# An antibody Fv against a YwqK family antitoxin

A broad face of β-strands is an awkward chemical problem for an antibody. At this site on a YwqK family antitoxin from Flavobacteriales, aromatic and aliphatic side chains lay interspersed with polar ones, and the neighbouring loops carried both acids and bases. A binder had to fit this mixed surface well enough to repay the cost of displacing its water.

Target sequence: MKRLLFIGLVFSANLLFAQKPCGFKDGLQEGLCKQFYDNGNTKEACYWKKGKLDGQAIFYYENGTKSAEGYFKKGFKVKTWTYYSKNGKISGKENYVYRDHMSVLEGEYITYFPNGNVEMKINYKDGKMHGDYHSYYENGTIQSKAKLNNNATDSFEIFYPNGNINAKGPTDANFKKIGDWIYYSKDGTPEKIVTFKNGNKVSEKKYKK

Starting heavy and light variable domains: VH: QVQLQQSGADLVRPGASVKLSCTASGFPIFLSPTHWVKQRPEQGLEWIGRIDELHDDIKYAPKFQDKATLTADTSSNTAYLQLSSLTSEDTAVYYCGRGTRISSWGQGTTLTVSS VL: DIVMTQSQKLMSTSVGDRVSITCKASQIVKNNLAWYQQKPGQSPKPLIYLASKRYTGVPDRFTGSGSGTDFTLTINNVQSDDLADYFCLQYYQFPYTFGAGTKLELK

Backbone model:
């Protein structure tokens, strides 16, 4: 960051400032700033305004491929952030707004398996999960789904890899099980109902065939 | 890709207890089982046990029945391994793993038990 | 407990070779067998599940075969990046058990 010079010569003492890969305006960082790996490849390329990250940002792996990109406002992530694996495939996307001096998740949150299939697709509103929630097994079959209201749901559904229902029930805003949960065998037949209070089992009733 | 982030290395004295953590990012930990695995230097992998929050089921390997306690906290999306009455034999790297076939692994936590 | 035996603790090979690492279960585990690769200082990397299915991103030169009690991990056209420890895991019944591992090295 603040690397003043030292060394000599034109080569070294002013190194700290002369080798700083960004400009200054009124004593503060301004414009595009780059950082580098030891091998000379770019590590990050980010815009600064008045000494804070502001504008486009791109991050890289040591092999030169992108690892992340997005935008900052006043040092906080905003807008769409895209993440990549080392082979260049997208590994995730996040959406942020700047609110109350912080980054707040707003909109879709998506992660991907290495094979490119969706792993999770979550909707956020004001930093909380709100709307559709889906997760998937690596082969693309549904693993879980819910309709969330501020992280809570009346019916979280979880599936076996064969597509049959595994369990369903409500959760509170901390993902603690509450109320009645129905559990199923792999063939889709109900096995038991378990009642929870504040994440703790309070009763159980097994189904008889 | 779901990531499992484990707590940092720890140095503890014999006779103490320790609680190691494993936090999943962006994915509720109750949706799939969490396993714990021990690896001592130059030794193989030993399965400690598994906690299945969805089905309220915990299994331990017999060797660890009185040594280990598995818990989870869905509000912090974190699974825990507590080890009690520590001895030098508990010096190891401890991994958490996710899913029935342990399809993804945390980075490991080095525990050193030394007087 | 089901004992998983990897009879070769150490195997020496050359780049380009074909290597077979075996794992035997003391009782039937059907196809509930996984293979992992581990390099020094790293966590195990999943290679194979259900005895023969590769995880995404695992090169096709890694092949799993077998069922019941006898299982094989075959590495065709060995690369220097393949030099590691290899472990099998049975996940058929509790407690889960690992093989003791096979180290693959150049020579």
């Amino acid at each position: 960051m603040k690397r003043l010079l030292f060394i000599g010569l034109v080569f070294s003492a002013n190194l700290l400032f002369a080798q700083k890969p960004c400009g200054f305006k009124d004593g503060l960082q301004e414009g595009l700033c780059k950082q580098f790996y030891d091998n000379g490849n770019t590590k990050e390329a980010c815009y600064w305004k008045k000494g804070k990250l502001d504008g486009q940002a791109i991050f890289y792996y040591e092999n030169g491929t992108k690892s992340a990109e997005g935008y900052f406002k006043k040092g906080f992530k905003v807008k769409t952030w895209t993440y990549y694996s080392k082979n260049g495939k997208i590994s995730g996307k996040e959406n942020y707004v700047y609110r109350d001096h912080m980054s707040v998740l707003e909109g879709e949150y998506i992660t991907y398996f290495p094979n490119g299939n969706v792993e999770m697709k979550i909707n956020y509103k004001d930093g909380k999960m709100h709307g559709d929630y889906h997760s998937y097994y690596e082969n693309g079959t549904i693993q879980s789904k819910a309709k969330l209201n501020n992280n809570a749901t009346d019916s979280f559904e979880i599936f076996y890899p064969n597509g049959n229902i595994n369990a369903k029930g409500p959760t509170d805003a901390n993902f603690k099980k509450i109320g009645d949960w129905i559990y199923y065998s792999k063939d889709g037949t109900p096995e038991k109902i378990v009642t929870f209070k504040n994440g703790n089992k309070v009763s159980e009733k097994k189904y008889k065939k | 890709q779901v990531q499992l982030q484990q707590s940092g290395a720890d140095l503890v004295r014999p006779g103490a207890s320790v609680k190691l953590s494993c936090t999943a990012s962006g994915f509720p930990i109750f949706l799939s089982p969490t396993h714990w695995v021990k690896q001592r230097p130059e030794q193989g992998l030993e399965w400690i046990g598994r906690i299945d929050e969805l089905h309220d089921d915990i299994k331990y390997a017999p060797k660890f029945q009185d040594k280990a306690t598995l818990t989870a906290d869905t509000s912090s999306n974190t699974a825990y391994l507590q080890l009690s009455s520590l001895t030098s034999e508990d010096t190891a790297v401890y991994y958490c793993g996710r899913g029935t076939r342990i399809s993804s692994w945390g980075q490991g936590t080095t525990l050193t038990v030394s007087s | 407990d089901i004992v998983m035996t990897q009879s070769q603790k150490l195997m020496s090979t050359s780049v380009g070779d074909r290597v077979s690492i075996t794992c035997k279960a003391s009782q039937i585990v059907k196809n509930n067998l996984a293979w992992y690769q581990q390099k020094p200082g790293q966590s195990p990397k999943p290679l194979i599940y259900l005895a023969s299915k590769r995880y995404t991103g695992v090169p096709d030169r890694f092949t799993g075969s077998g069922s019941g009690t006898d299982f094989t991990l075959t590495i065709n056209n060995v690369q220097s990046d393949d030099l590691a420890d290899y472990f099998c895991l049975q996940y058929y019944q509790f407690p889960y058990t690992f093989g003791a591992g096979t180290k693959l090295e150049l020579k």

Nothing was measured in a laboratory: every structure and every effect described here was a computer prediction. Residues are numbered sequentially along each chain, not by an antibody scheme. Each variant was built on and compared with the incumbent, the best design up to that point.

## The heavy-chain loops and the light-chain edge

The predicted effect of heavy P28F with heavy H55F on binding was negative. In CDR-H1, P28 had packed against target Y133 and F175, whereas the phenylalanine kept only F175. In CDR-H2, H55 had hydrogen-bonded to target N166 and leaned on Y183. Its replacement touched N166 and I158, but a phenyl ring has no nitrogen with which to make that bond. The binder shifted, gaining some packing elsewhere while losing other contacts, including the backbone hydrogen bond from heavy E53 to target K177.

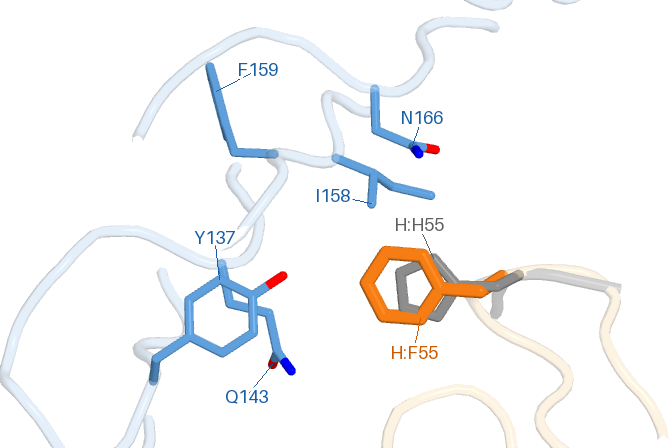
Heavy H55F near target I158 and N166, with the old binder laid onto the new pose; in the close-ups the old side chain is gray, the new one orange and the target's residues blue. Each close-up shows one of several predicted models, with close polar atoms joined by dashes; the text counts only contacts that most of the models share.

When heavy P28Y and heavy H55N went into the binder, predicted affinity fell sharply. No reliable pose emerged, so there were no new contacts to read. Asparagine can form hydrogen bonds but lacks the ring that had rested on target Y183, and tyrosine is much larger and less constraining than proline. Either replacement could have been responsible.

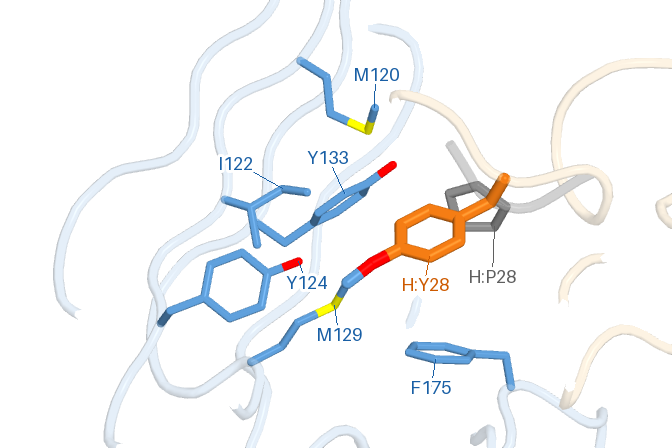
Heavy P28Y with target Y133, F175 and nearby residues.

Introduced together, heavy E53F and heavy R98K impaired modelled binding. Position 53 kept its hydrogen bond to target K177, which was made through the backbone and so needed no particular side chain. R98, in CDR-H3, had only grazed target Q143, and the lysine made no lasting contact. The pose moved and heavy V2 stopped packing on target E119, but these small changes did not clearly explain the decline.

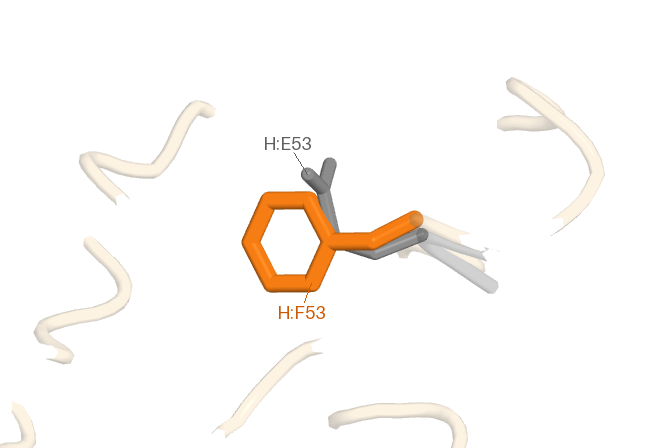
Heavy E53F, with no target residue close enough to be drawn.

With heavy G26F and light T56R adopted, the target was expected to be held far more weakly. Heavy G26 had just brushed target Y109 and M120. Light T56, in CDR-L2, had packed against target P114 and N115 and hydrogen-bonded to E138. Both replacements added considerable bulk, which may not have fitted, but the variant could not be placed with confidence and the cause remained open.

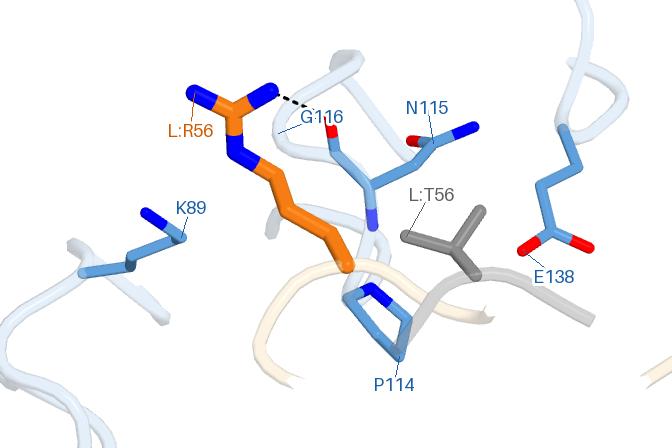
Light T56R beside target P114, N115 and E138.

Under heavy F27N and heavy L54G, computed affinity moved steeply downward, again without a dependable pose. F27 had covered target M120. L54 had nestled against target I158, A167 and W181 while its backbone hydrogen-bonded to K177 and Y183. The pair stripped nonpolar surface from two separate patches, a plausible reason for the loss, and glycine may also have loosened CDR-H2.

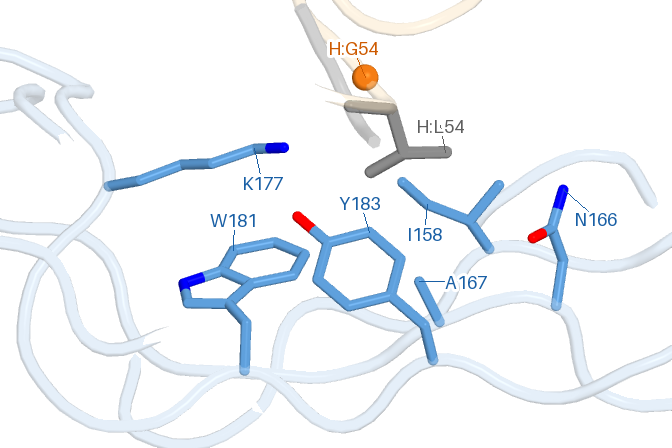
Heavy L54G near target I158, A167, K177, W181 and Y183.

## CDR-H1 and the strand face

The takeaway for heavy S32R was that predicted binding deteriorated. The serine had made no steady contact, while the arginine formed a salt bridge with target E119, hydrogen-bonded to Q143 and packed on M120. However, the binder shifted, and although further contacts appeared, heavy E53 lost its bond to target K177 and heavy L54 left A167. The long side chain seems to have won its partners at the expense of the wider fit, which is why an attractive local contact must be judged with the whole interface in view.

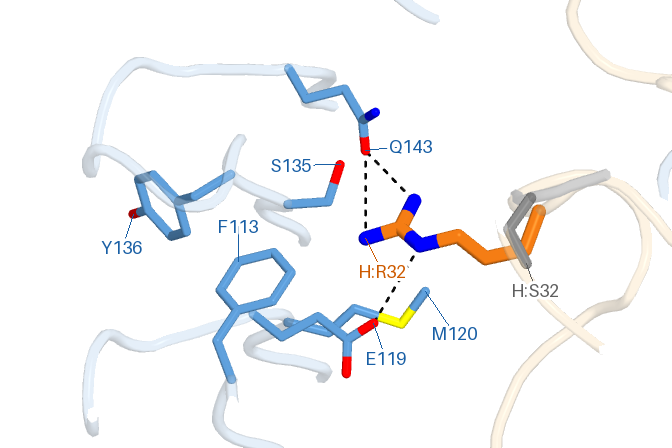
Heavy S32R near target E119, M120 and Q143, with the old binder laid onto the new pose.

The effect of heavy G26I with heavy F27I on modelled binding was positive, and this variant became the incumbent. Where glycine had scarcely reached target Y109 and M120, isoleucine packed against both. I27 preserved the contact with M120 and also touched target E119, which heavy V2 no longer packed against. Aliphatic side chains suit an aromatic ring and a methionine, so better coverage of this patch probably helped, though the two replacements were not separated.

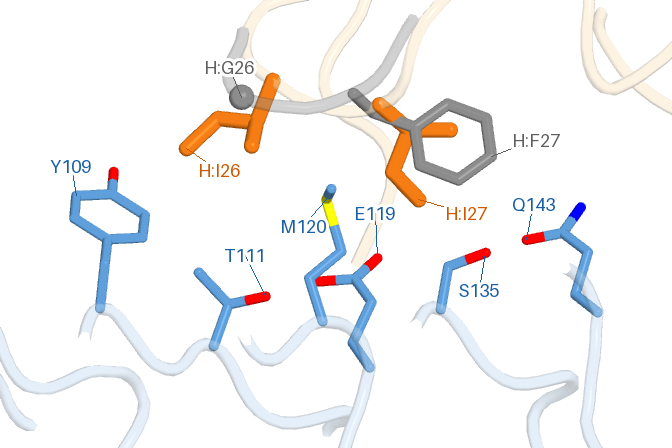
Heavy G26I and F27I beside target Y109, E119 and M120.

When heavy L31Q and heavy L54E were put in, expected affinity dropped a long way, and no trustworthy pose remained. L31 had packed on target S144 and I158, and L54 on I158 and A167. The two leucines thus shared one hydrophobic partner. An amide and a carboxylate would give up favorable contacts with water to sit there, which probably made the pair a poor match.

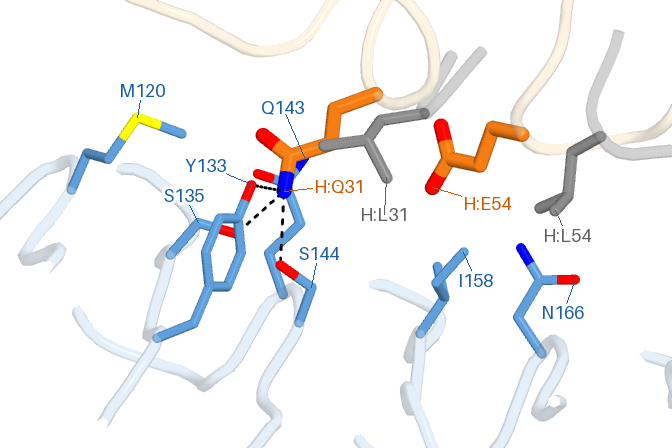
Heavy L54E and L31Q near target S144, I158 and N166.

## The rim around target E138, and the patches along the strands

Once introduced, heavy R101Y and light T56A improved predicted binding, and both were carried forward. R101, in CDR-H3, had no stable target contact, whereas the tyrosine hydrogen-bonded to target E138. Light A56 gave up threonine's bond to that same glutamate but still packed on N115. Elsewhere, heavy L31 gained target F156 and heavy I27 lost E119. The glutamate had in effect changed partners, although this variant alone could not show whether that mattered.

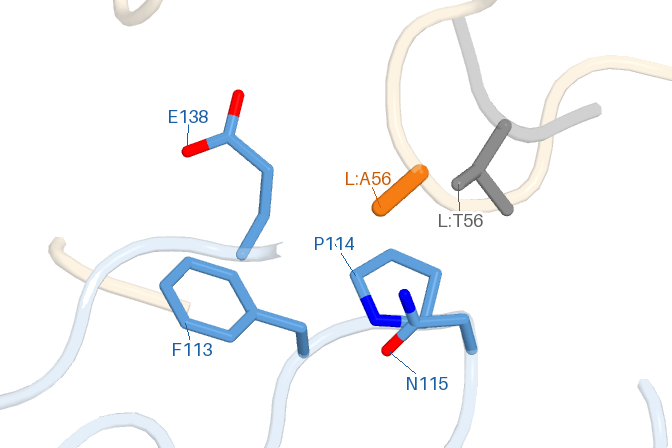
Light T56A with target F113, P114, N115 and E138.

With heavy I26G and heavy H55S in place, the target was predicted to be held much more weakly. Glycine surrendered the packing on target Y109 and M120, making a backbone hydrogen bond to Y124 instead. Serine retained neither of histidine's contacts with target N166 and Y183. The binder slid, bringing heavy I27 onto target Y109 and I122 but taking heavy L31 away from S144 and I158. Trimming two separate points of support probably let it slip out of register.

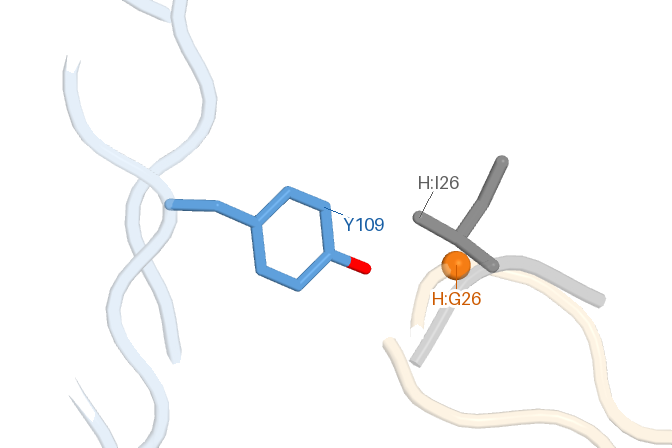
Heavy I26G beside target Y109, with the old binder laid onto the new pose.

Under heavy I27F and heavy L31F, modelled affinity moved downward. The restored F27 still touched target M120 and added S135. F31 kept target F156 and I158 but lost S144. Both positions remained hydrophobic, so shape was the likelier problem: flat, rigid rings may have fitted here less well than branched aliphatic chains. The modest contact changes did not reveal which ring was costly.

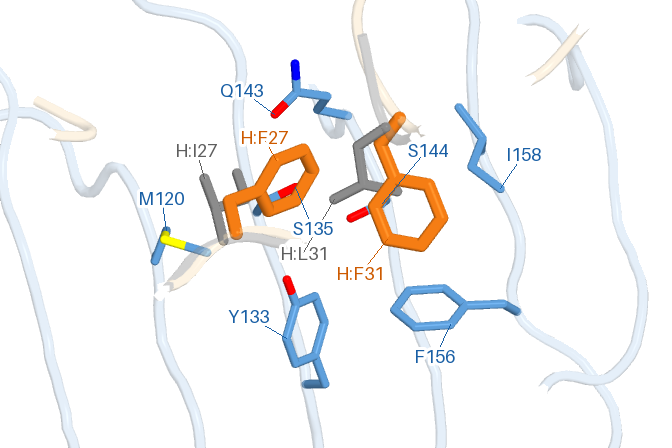
Heavy L31F and I27F near target M120, S135, S144, F156 and I158.

For heavy Y101G, the takeaway was that predicted binding held about steady. Glycine lost the hydrogen bond to target E138 and offered nothing in its place, so that bond apparently contributed little. An exposed glutamate can be satisfied almost as well by water. The incumbent kept Y101.

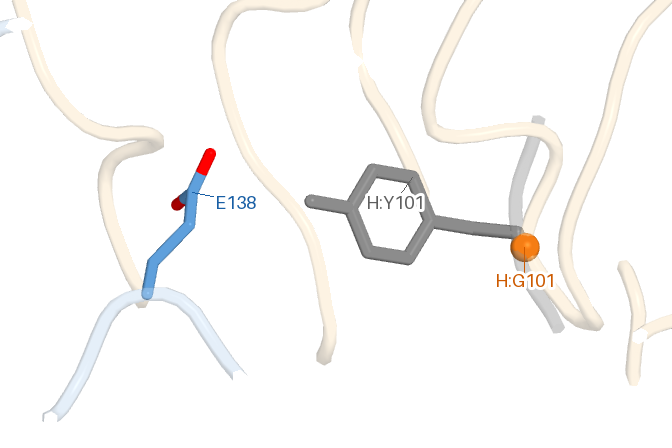
Heavy Y101G and target E138.

The computed effect of heavy Y101M was roughly neutral. Methionine also gave up the bond to target E138 and found no lasting contact. With three such different residues performing alike, the earlier gain may have owed more to removing the arginine, or to light T56A, than to the tyrosine itself. Y101 stayed.

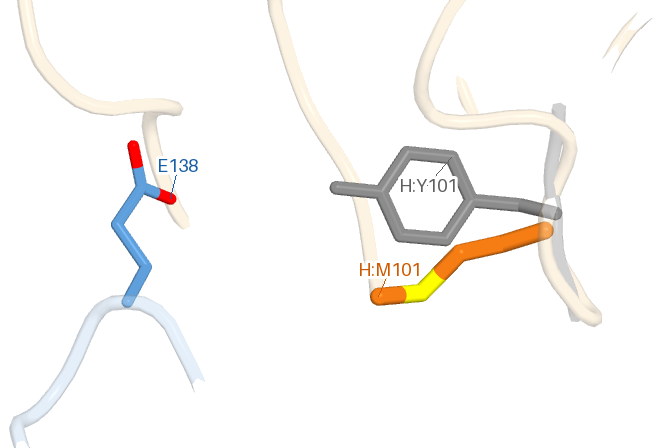
Heavy Y101M and target E138.

When heavy I27V and heavy D56V entered the binder, predicted affinity fell. The smaller V27 still reached target M120. In CDR-H2, V56 kept the packing on target F196 but could not reproduce the aspartate's salt bridge to K177. Framework residue heavy T74 also lost its hydrogen bond to the backbone of target N174 and its packing on F175. A weakened grip on this target loop was the most visible explanation, though the shorter side chain at 27 may have contributed.

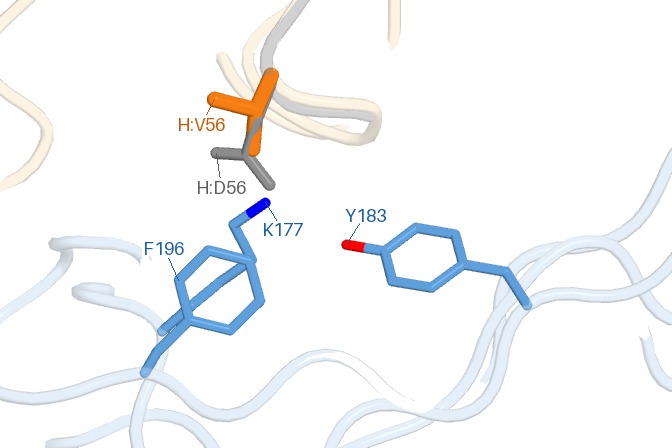
Heavy D56V near target K177, Y183 and F196.

Introduced on its own, heavy L31I improved modelled binding and gave a new incumbent. Isoleucine kept leucine's contacts with target S144, F156 and I158 and added Q143, while heavy P28 gained F156. The two side chains are isomers, so the benefit probably came from shape. Branching closer to the backbone seems to have seated CDR-H1 more snugly on the strands.

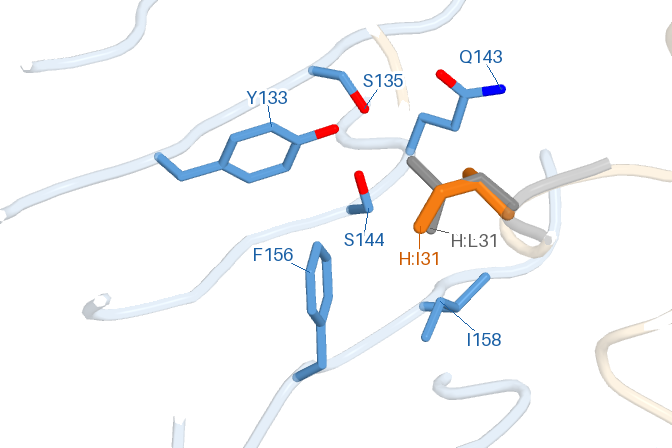
Heavy L31I with target Q143, S144, F156 and I158.

With light A56T adopted, the target was expected to be held about equally tightly. Alanine had touched only target N115. Threonine packed on F113, P114, N115 and E138 and hydrogen-bonded to the N115 backbone, while light Y49 lost its packing on E138. The extra contacts brought no clear benefit, suggesting that this edge tolerated either small residue. The incumbent kept A56.

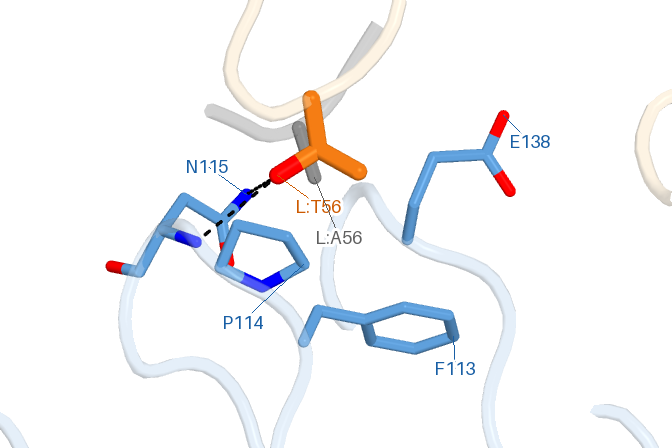
Light A56T with target F113, P114, N115 and E138.

## The whole interface

The best design overall carried heavy G26I, F27I, L31I and R101Y, together with light T56A. Its predicted binding was far better than that of the starting design, and its interface was modelled with confidence.

Final sequences: VH: QVQLQQSGADLVRPGASVKLSCTASIIPIFISPTHWVKQRPEQGLEWIGRIDELHDDIKYAPKFQDKATLTADTSSNTAYLQLSSLTSEDTAVYYCGRGTYISSWGQGTTLTVSS VL: DIVMTQSQKLMSTSVGDRVSITCKASQIVKNNLAWYQQKPGQSPKPLIYLASKRYAGVPDRFTGSGSGTDFTLTINNVQSDDLADYFCLQYYQFPYTFGAGTKLELK

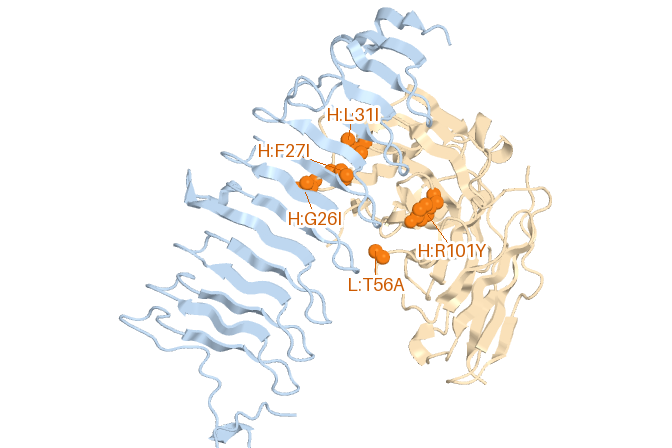
The final complex, with the target pale blue, the binder pale orange and the side chains that differ from the start as orange spheres.

The predictions favored a binder led by its heavy chain, with CDR-H1 laying nonpolar side chains across the strands. Isoleucines at heavy 26 and 27 covered target Y109 and M120, while P28 and the untested F30 engaged F156 and F175. Isoleucine at heavy 31, against target Q143, S144, F156 and I158, was the one improvement traced to a single replacement.

In CDR-H2, the favored pattern was leucine at heavy 54 against target I158 and A167, histidine at 55 to bond with N166 and pack on Y183, and aspartate at 56 to pair with K177. Framework residues heavy T74 and S75 supported the target loop around N174. Because the CDR-H2 positions were only changed in pairs with others, their individual importance remained an inference. Heavy 101 accepted tyrosine, glycine or methionine, and light 56 accepted alanine or threonine.

The predictions argued against arginine at heavy 32 and, less directly, against polar residues at heavy 27, 31 and 54, new aromatic rings at heavy 26 to 28 or 31, and stripping heavy 26, 54 or 55 down to a tiny residue. What they favored was closely fitting aliphatic packing on the strands, with the existing polar contacts of CDR-H2 left intact.